The target was a Nudix hydrolase domain-containing protein from Bacillaceae.

Target sequence: MIRQAVGAVVFQHSEFLLVHKVKISDIDGEYAMSKGEWDFPKGGVKHTDNDLESAILRELEEETGSTKFKVIKQFEDKICFCFPEELKMKIGYEEQETTMFYVEYIGDRIDLHPKDNEISQVQFFKIQDVLRVLSHDDTKKFFDGITQKMY

Starting minibinder sequence: MFIEAIEEVREYLKENYAPNVPKFEEEVRYKGGQIAFYKVPSEEFKSLNEDERKEYIKKVEKRVQEKFEKYPDVEIVVNQGEGELLVVIMR

Co-folded model of the target and the binder:
Amino acid sequence: MIRQAVGAVVFQHSEFLLVHKVKISDIDGEYAMSKGEWDFPKGGVKHTDNDLESAILRELEEETGSTKFKVIKQFEDKICFCFPEELKMKIGYEEQETTMFYVEYIGDRIDLHPKDNEISQVQFFKIQDVLRVLSHDDTKKFFDGITQKMY
Amino acid sequence: MFIEAIEEVREYLKENYAPNVPKFEEEVRYKGGQIAFYKVPSEEFKSLNEDERKEYIKKVEKRVQEKFEKYPDVEIVVNQGEGELLVVIMR
Repeated sequence: MIRQAVGAVVFQHSEFLLVHKVKISDIDGEYAMSKGEWDFPKGGVKHTDNDLESAILRELEEETGSTKFKVIKQFEDKICFCFPEELKMKIGYEEQETTMFYVEYIGDRIDLHPKDNEISQVQFFKIQDVLRVLSHDDTKKFFDGITQKMY
Repeated sequence: MFIEAIEEVREYLKENYAPNVPKFEEEVRYKGGQIAFYKVPSEEFKSLNEDERKEYIKKVEKRVQEKFEKYPDVEIVVNQGEGELLVVIMR
């Protein structure tokens, strides 16, 4: 079974929006936050989502607190990975397939803030810094591929 | 909120399926996702054969998903692991 997810390459002018995600662990009855990872806004598709654009707009609001986003297009390429074997058995998914959207932020950045307690920062990066700060190789490959087509 | 969701799910499982649900195990920040697990030591589930377990899992999953629809960024999946009922919370 393939888990369906959505993600967004969010831009404003010549910059790209990333979120810093932290892991939550239960240590001695207290939750602890991990070091964290930079990523594009991403999340799972729910059965109650009307469509994939609705899903990504929902995720953007949940992670950034803002609704000031305009979906420009859906990218042709997706981000795909396989789960580790021990995780597959627990979650019932073998793979995840992330549909990516190109999304314009149309606000003034004042309404952007980490909304979920798993998000520690919401920040714009210049294009030359995005590949350096992204934490995951599959996401880096995706971004590198789309920037070659755009420029 | 993910922490709020997993705490409420645990309390719901304790009230409805087994009183001694342990604290969650967070297995993975895998590729930007977050996954938490509850092993639910239900004696009722353990007493079932394989076909009955499959139906039980479907019923639990539907009920828990309906109960926690208010958490829009959380996916709940119910499965089994090593003969125990397993409730998975993902985002």

All structures and binding changes below were computed predictions, not measurements.

Step 1 made two substitutions in the binder, p.Lys23Val and p.Phe37Arg. Lys23 had grazed target Asp26 and Gly29, while Phe37, on strand 2, lay against target Leu87, Lys90 and Ile91. Compared with the starting design, the variant showed a predicted loss of affinity and was dropped. It could not be placed reliably on the target; possibly arginine's charge was ill suited to a hydrophobic patch bordered by lysine.

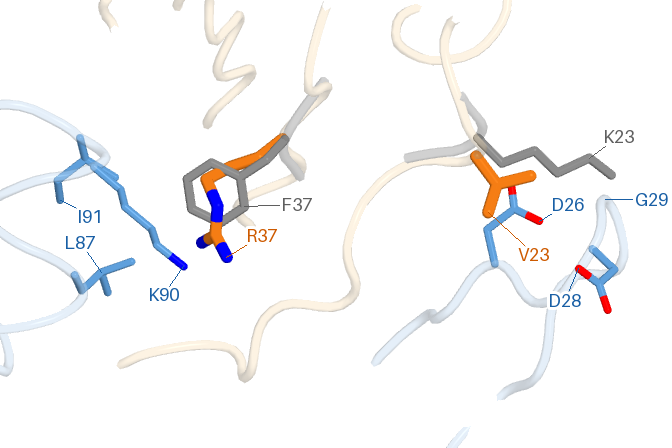
Substitutions p.Phe37Arg and p.Lys23Val near target Asp26, Leu87, Lys90 and Ile91, with old side chains gray, new ones orange and target residues blue. The close-ups each come from a single predicted structure, whose polar contacts are dashed; the text follows the consensus of the predictions, so the two can differ.

Step 2 combined p.Ile3Leu, p.Ile6Val and p.Val88Asp. On helix 1, Ile3 had rested on target Ile24 and Tyr31, and Ile6 brushed the latter; Val88, on strand 4, skimmed target Lys90 and Ile91. Predicted affinity came out far behind the start, which remained the current lead. No dependable complex emerged. The helix changes were conservative, so aspartate, charged and a poor strand former, seemed the likeliest cause.

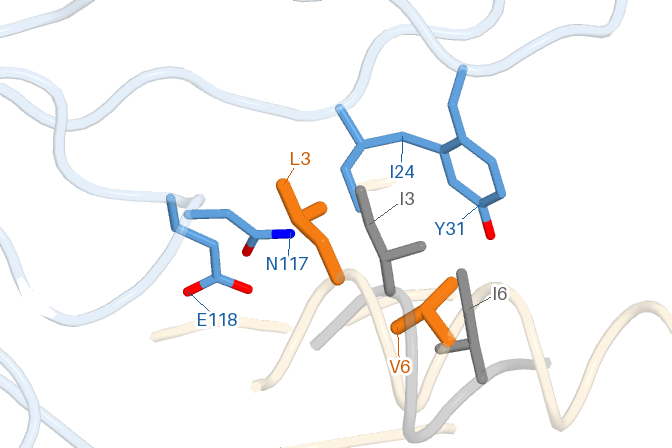
Substitutions p.Ile3Leu and p.Ile6Val beside target Ile24 and Tyr31.

Step 3 placed p.Glu27Leu and p.Arg29Ser on strand 1, where both old residues had touched target Lys23, Glu27 only faintly. The pair improved modelled binding and entered the current lead. Leu27 settled against target Ile24, Ser29 kept its predecessor's contact, and binder Lys23 gained a salt bridge to target Asp26. Added hydrophobic contact and less positive charge near the target's lysine may both have helped.

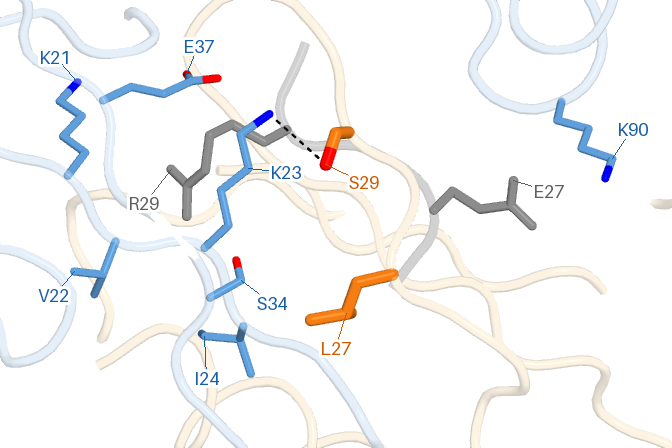
Substitutions p.Arg29Ser and p.Glu27Leu with target Lys23 and Ile24.

Step 4 introduced p.Glu75Ile and p.Leu86Gln. Glu75, on strand 3, had formed a salt bridge with target Arg3 and a hydrogen bond with target Tyr93; Leu86 leaned on target Lys90. Following these substitutions, predicted binding was severely impaired, and the lead stood. Ile75 still touched both partners but offered neither polar bond, and Gln86 had no stable contact. Either loss could have mattered.

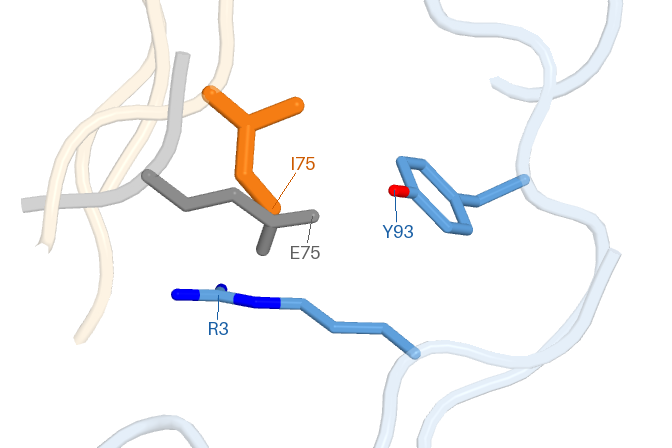
Substitution p.Glu75Ile with target Arg3 and Tyr93.

Step 5 tested p.Tyr30Arg and p.Ile35Met. Tyr30, on strand 1, had covered target Phe81 and Phe83 and hydrogen-bonded to target Arg3; Ile35, on strand 2, met target Leu87 and Ile91. Relative to the current lead, this binder lost predicted affinity and was set aside. Met35 kept its predecessor's partners and added target Phe83, but Arg30 only grazed target Phe81 and Pro84, suggesting that lost aromatic packing was the cost.

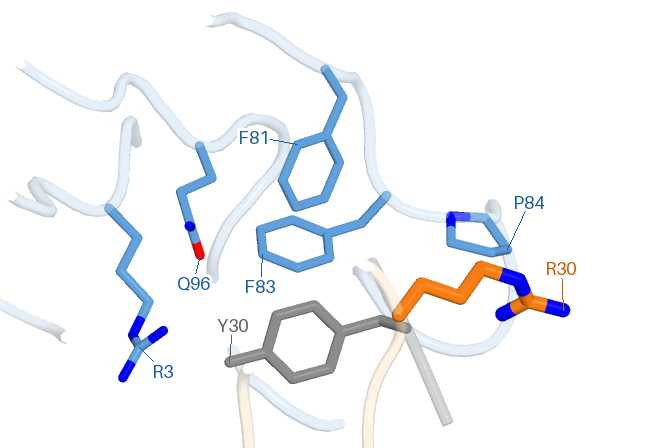
Substitution p.Tyr30Arg near target Arg3, Phe81, Phe83 and Pro84.

Step 6 altered two loop residues with p.Met1Thr and p.Lys31Leu. Met1 had brushed target Asp116 through Glu118, while Lys31 lay on target Phe81 and paired with target Asp138. Computed affinity fell behind the current lead, so neither substitution was kept. Thr1 met target Asn117, and Leu31 met target Phe81 and His136, which perhaps failed to compensate for the missing salt bridge.

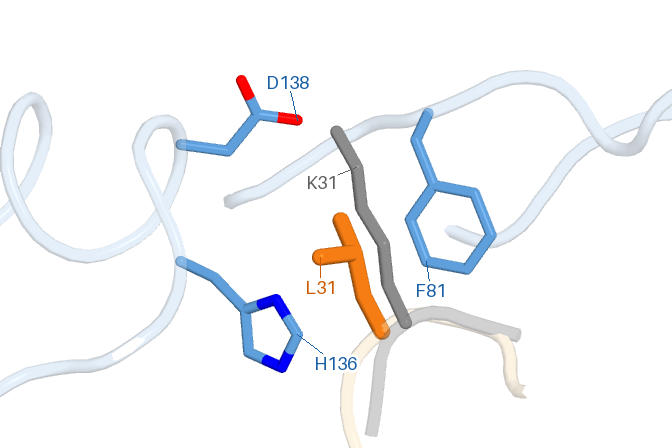
Substitution p.Lys31Leu with target Phe81, His136 and Asp138.

Step 7 brought p.Phe2Tyr and p.Tyr71His. Phe2 had contacted target Ile24 and, through its backbone, hydrogen-bonded to target Glu118; Tyr71 just reached target Lys46. The pair did essentially nothing to predicted binding and was not retained. Both new rings preserved those contacts, as might be expected of conservative exchanges.

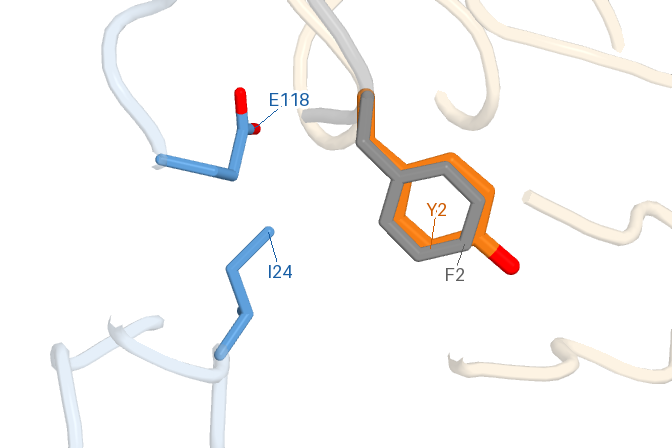
Substitution p.Phe2Tyr beside target Ile24 and Glu118.

Step 8 joined p.Gly33Val with p.Asp73Asn. Gly33 had scarcely met target Lys23, and the loop residue Asp73 sat near the similarly charged target Asp116. Afterward the complex showed improved predicted binding, making this variant the current lead. Val33 lightly touched target Arg3, Phe81, Phe83 and Gln96, while Asn73 rested against target Glu62. Removing a negative charge from acidic surroundings plausibly helped, although neither substitution was tested alone.

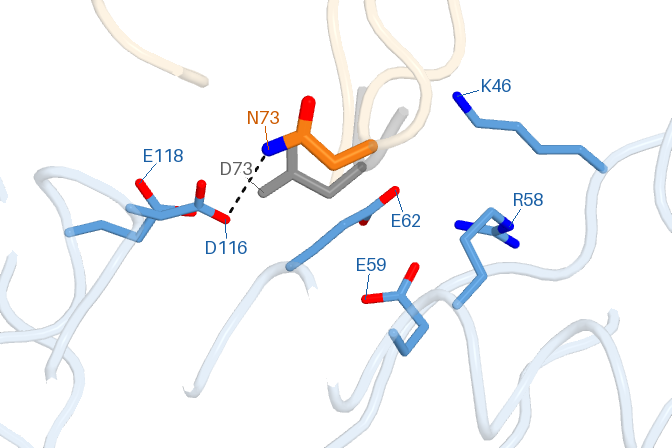
Substitution p.Asp73Asn among target Arg58, Glu62 and Asp116.

Step 9 comprised p.Tyr30Asp, p.Val74Glu and p.Met90Ala. Tyr30 had lain across target Phe81, Phe83, Pro84 and Leu87, the backbone of Val74 bonded to target Lys46, and Met90 contacted target Arg3, Ile91 and Tyr93. Against the current lead, the variant showed a large predicted loss of affinity and was discarded. Asp30 and Ala90 kept only marginal contacts, and Glu74 sat near target Glu62. Lost packing and charge repulsion probably acted together.

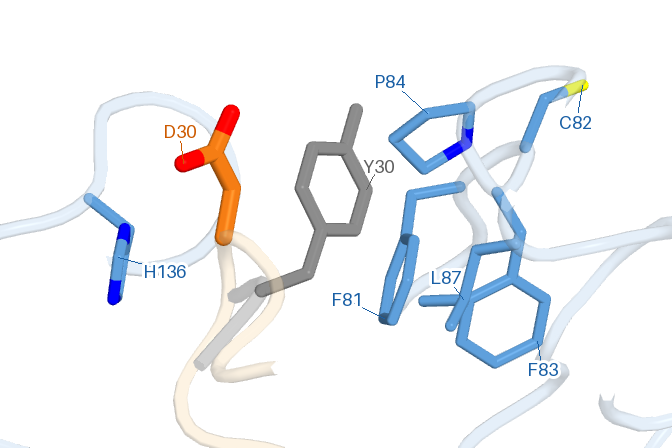
Substitution p.Tyr30Asp with target Phe81, Phe83, Pro84 and Leu87.

Step 10 made p.Phe24His, p.Glu25Pro and p.Gly81Tyr. In the loop before strand 1, Phe24 had touched target Ser25 and Tyr31, and Glu25 shared a backbone hydrogen bond with target Asp26; Gly81 had no consistent partner. Predicted affinity came out ahead, and all three joined the current lead. His24 hydrogen-bonded to the backbone of target Gly29, Pro25 met target Tyr31, and Tyr81 reached target Met89 and Lys90. A stiffer loop and broader contact were possible reasons.

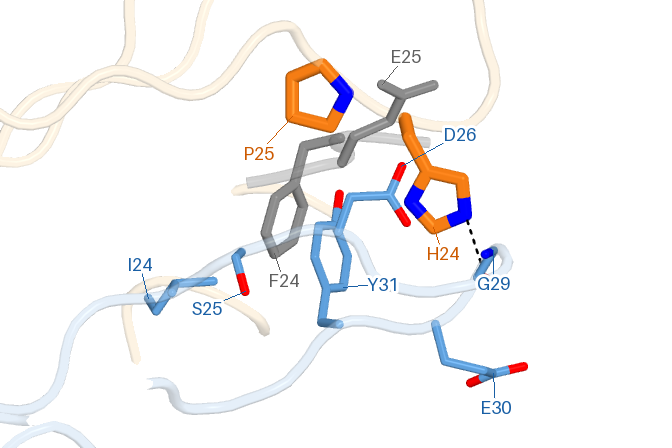
Substitutions p.Phe24His and p.Glu25Pro near target Asp26, Gly29 and Tyr31.

Step 11 tried p.Glu26Lys and p.Tyr81Glu. Glu26 had formed a salt bridge with target Lys90, while Tyr81 lay against that lysine and target Met89. The effect on modelled binding was negligible, and the lead was unchanged. Lys26 now faced the lysine's like charge while Glu81 took over the salt bridge, so the effects may have cancelled.

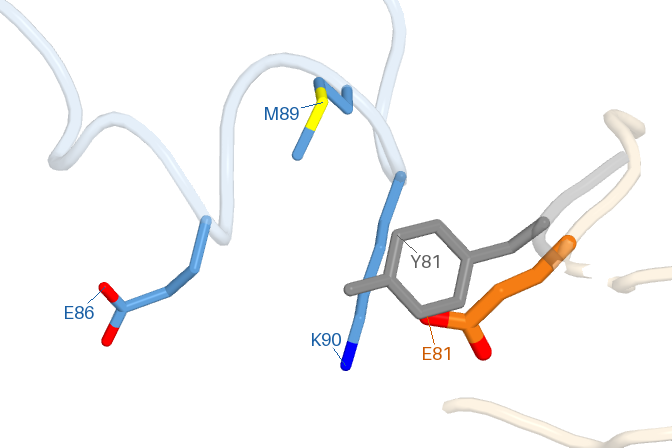
Substitution p.Tyr81Glu with target Glu86, Met89 and Lys90.

Step 12 combined p.Glu7Gln, p.Phe37Tyr and p.Asn79Gln. Glu7 had touched target Tyr31, Phe37 covered target Leu87, Lys90 and Ile91, and Asn79 bonded to the backbone of target Met89. With these substitutions, predicted binding stayed about the same, and none was kept. Gln7 preserved its contact, Tyr37 hydrogen-bonded to target Lys90, and Gln79 met target Ile91, apparently an even trade.

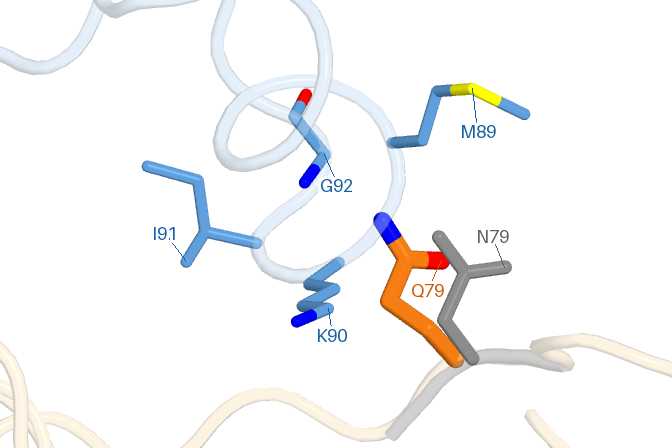
Substitution p.Asn79Gln beside target Met89, Lys90 and Ile91.

Step 13 introduced p.Tyr30Trp, p.Ile35Phe and p.Phe37Ile. Tyr30 had covered target Phe81, Phe83, Pro84 and Leu87 and bonded to the backbone of target Cys82. Ile35 and Phe37 shared target Leu87 and Ile91, with Phe37 also reaching target Lys90. Compared with the current lead, this binder gained predicted affinity and replaced it. Trp30 kept the hydrogen bond and most of the packing, Phe35 added target Phe83, and Ile37 touched only target Lys90. Shifting aromatic bulk toward the target's phenylalanines may have improved the fit.

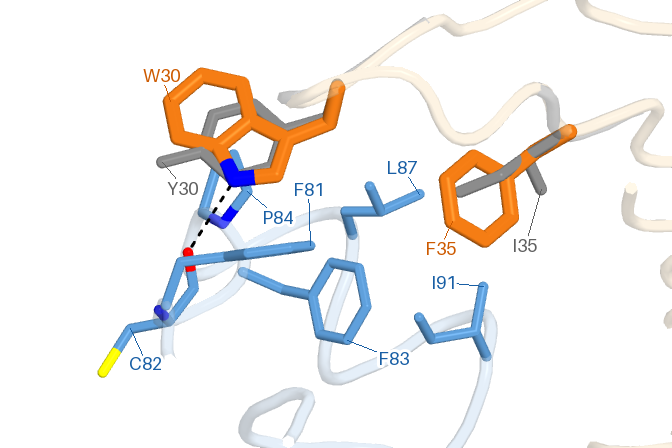
Substitutions p.Tyr30Trp and p.Ile35Phe with target Phe81, Cys82, Phe83, Leu87 and Ile91.

Step 14 tested p.Val33Trp, p.Asn79Leu and p.Arg91His. Val33 had grazed target Arg3, Phe81 and Gln96, and Asn79 skimmed target Met89 through Gly92. Arg91 paired with target Glu63 and Asp116, close to target Lys21. Computed affinity came out even with the current lead, which stayed. Trp33 filled space around target Phe81 and Gln96, Leu79 met target Lys90 and Ile91, and His91 hydrogen-bonded to target Asp116. Extra packing perhaps offset the lost salt bridges.

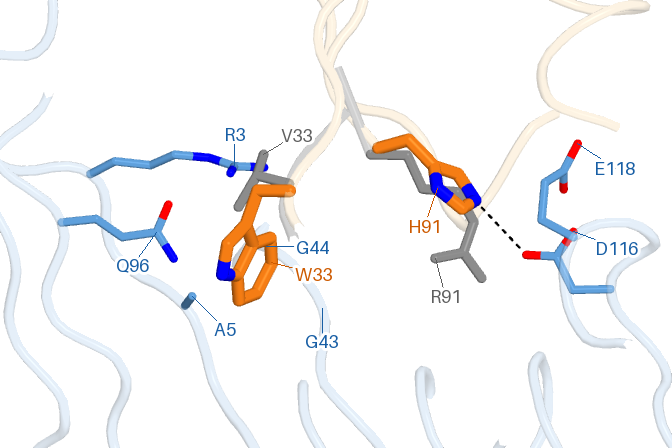
Substitutions p.Val33Trp and p.Arg91His near target Arg3, Gln96, Asp116 and Glu118.

Step 15 made p.Trp30Gly, p.Gln34Asp and p.Phe35Glu. Trp30 and Phe35 had covered the hydrophobic patch around target Phe83, while Gln34 bonded to the backbones of target Val22 and Ile24. The substitutions reduced predicted binding and were dropped. Gly30 and Asp34 held no lasting contacts, and Glu35 kept only target Leu87, so lost packing and hydrogen bonds were the likely cause.

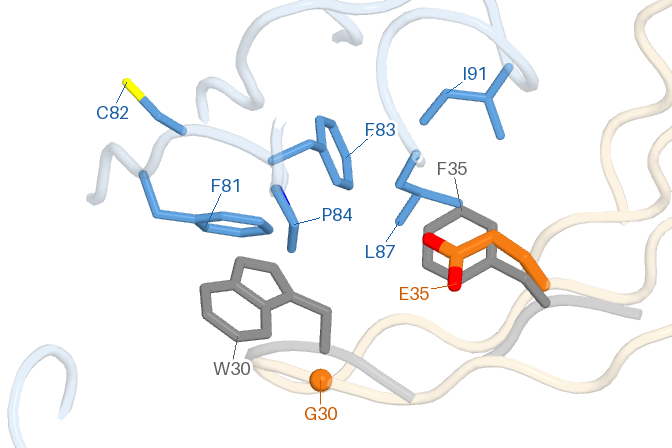
Substitutions p.Trp30Gly and p.Phe35Glu with target Phe81, Phe83, Leu87 and Ile91.

The best design was that of step 13, which also carried the substitutions of steps 3, 8 and 10. It had a confidently modelled interface and was predicted to bind far better than the start.

Final sequence: MFIEAIEEVREYLKENYAPNVPKHPELVSWKGVQFAIYKVPSEEFKSLNEDERKEYIKKVEKRVQEKFEKYPNVEIVVNQYEGELLVVIMR

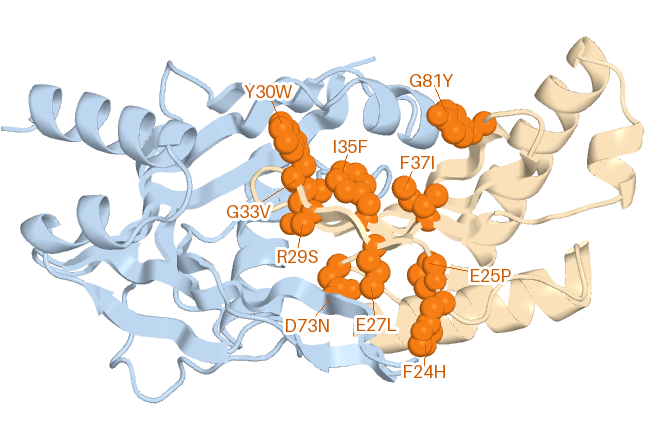
The whole final complex, with the target pale blue, the binder pale orange and side chains differing from the start as orange spheres.

Overall, the predictions favored hydrophobic cover for target Phe81, Phe83, Pro84, Leu87 and Ile91: an aromatic hydrogen-bond donor at binder position 30, a large nonpolar residue at 35, and uncharged residues at 37 and 88. At a second patch, from target Ile24 to Tyr31, they favored binder Ile3, His24, Pro25 and Leu27, with Gln34 bonding to the target's backbone.

Around these patches, the preferred binder used Glu75 to pair with target Arg3, neutral Asn73 near target Glu62 and Asp116, and Lys31, Tyr81, Leu86 and Met90 for further packing. The predictions disfavored variants with charged or tiny residues at binder position 30, charges at 35, 37 or 88, acids at 73 or 74, or no polar bonds at 75. Because substitutions always came in groups, each single-position preference remained an inference.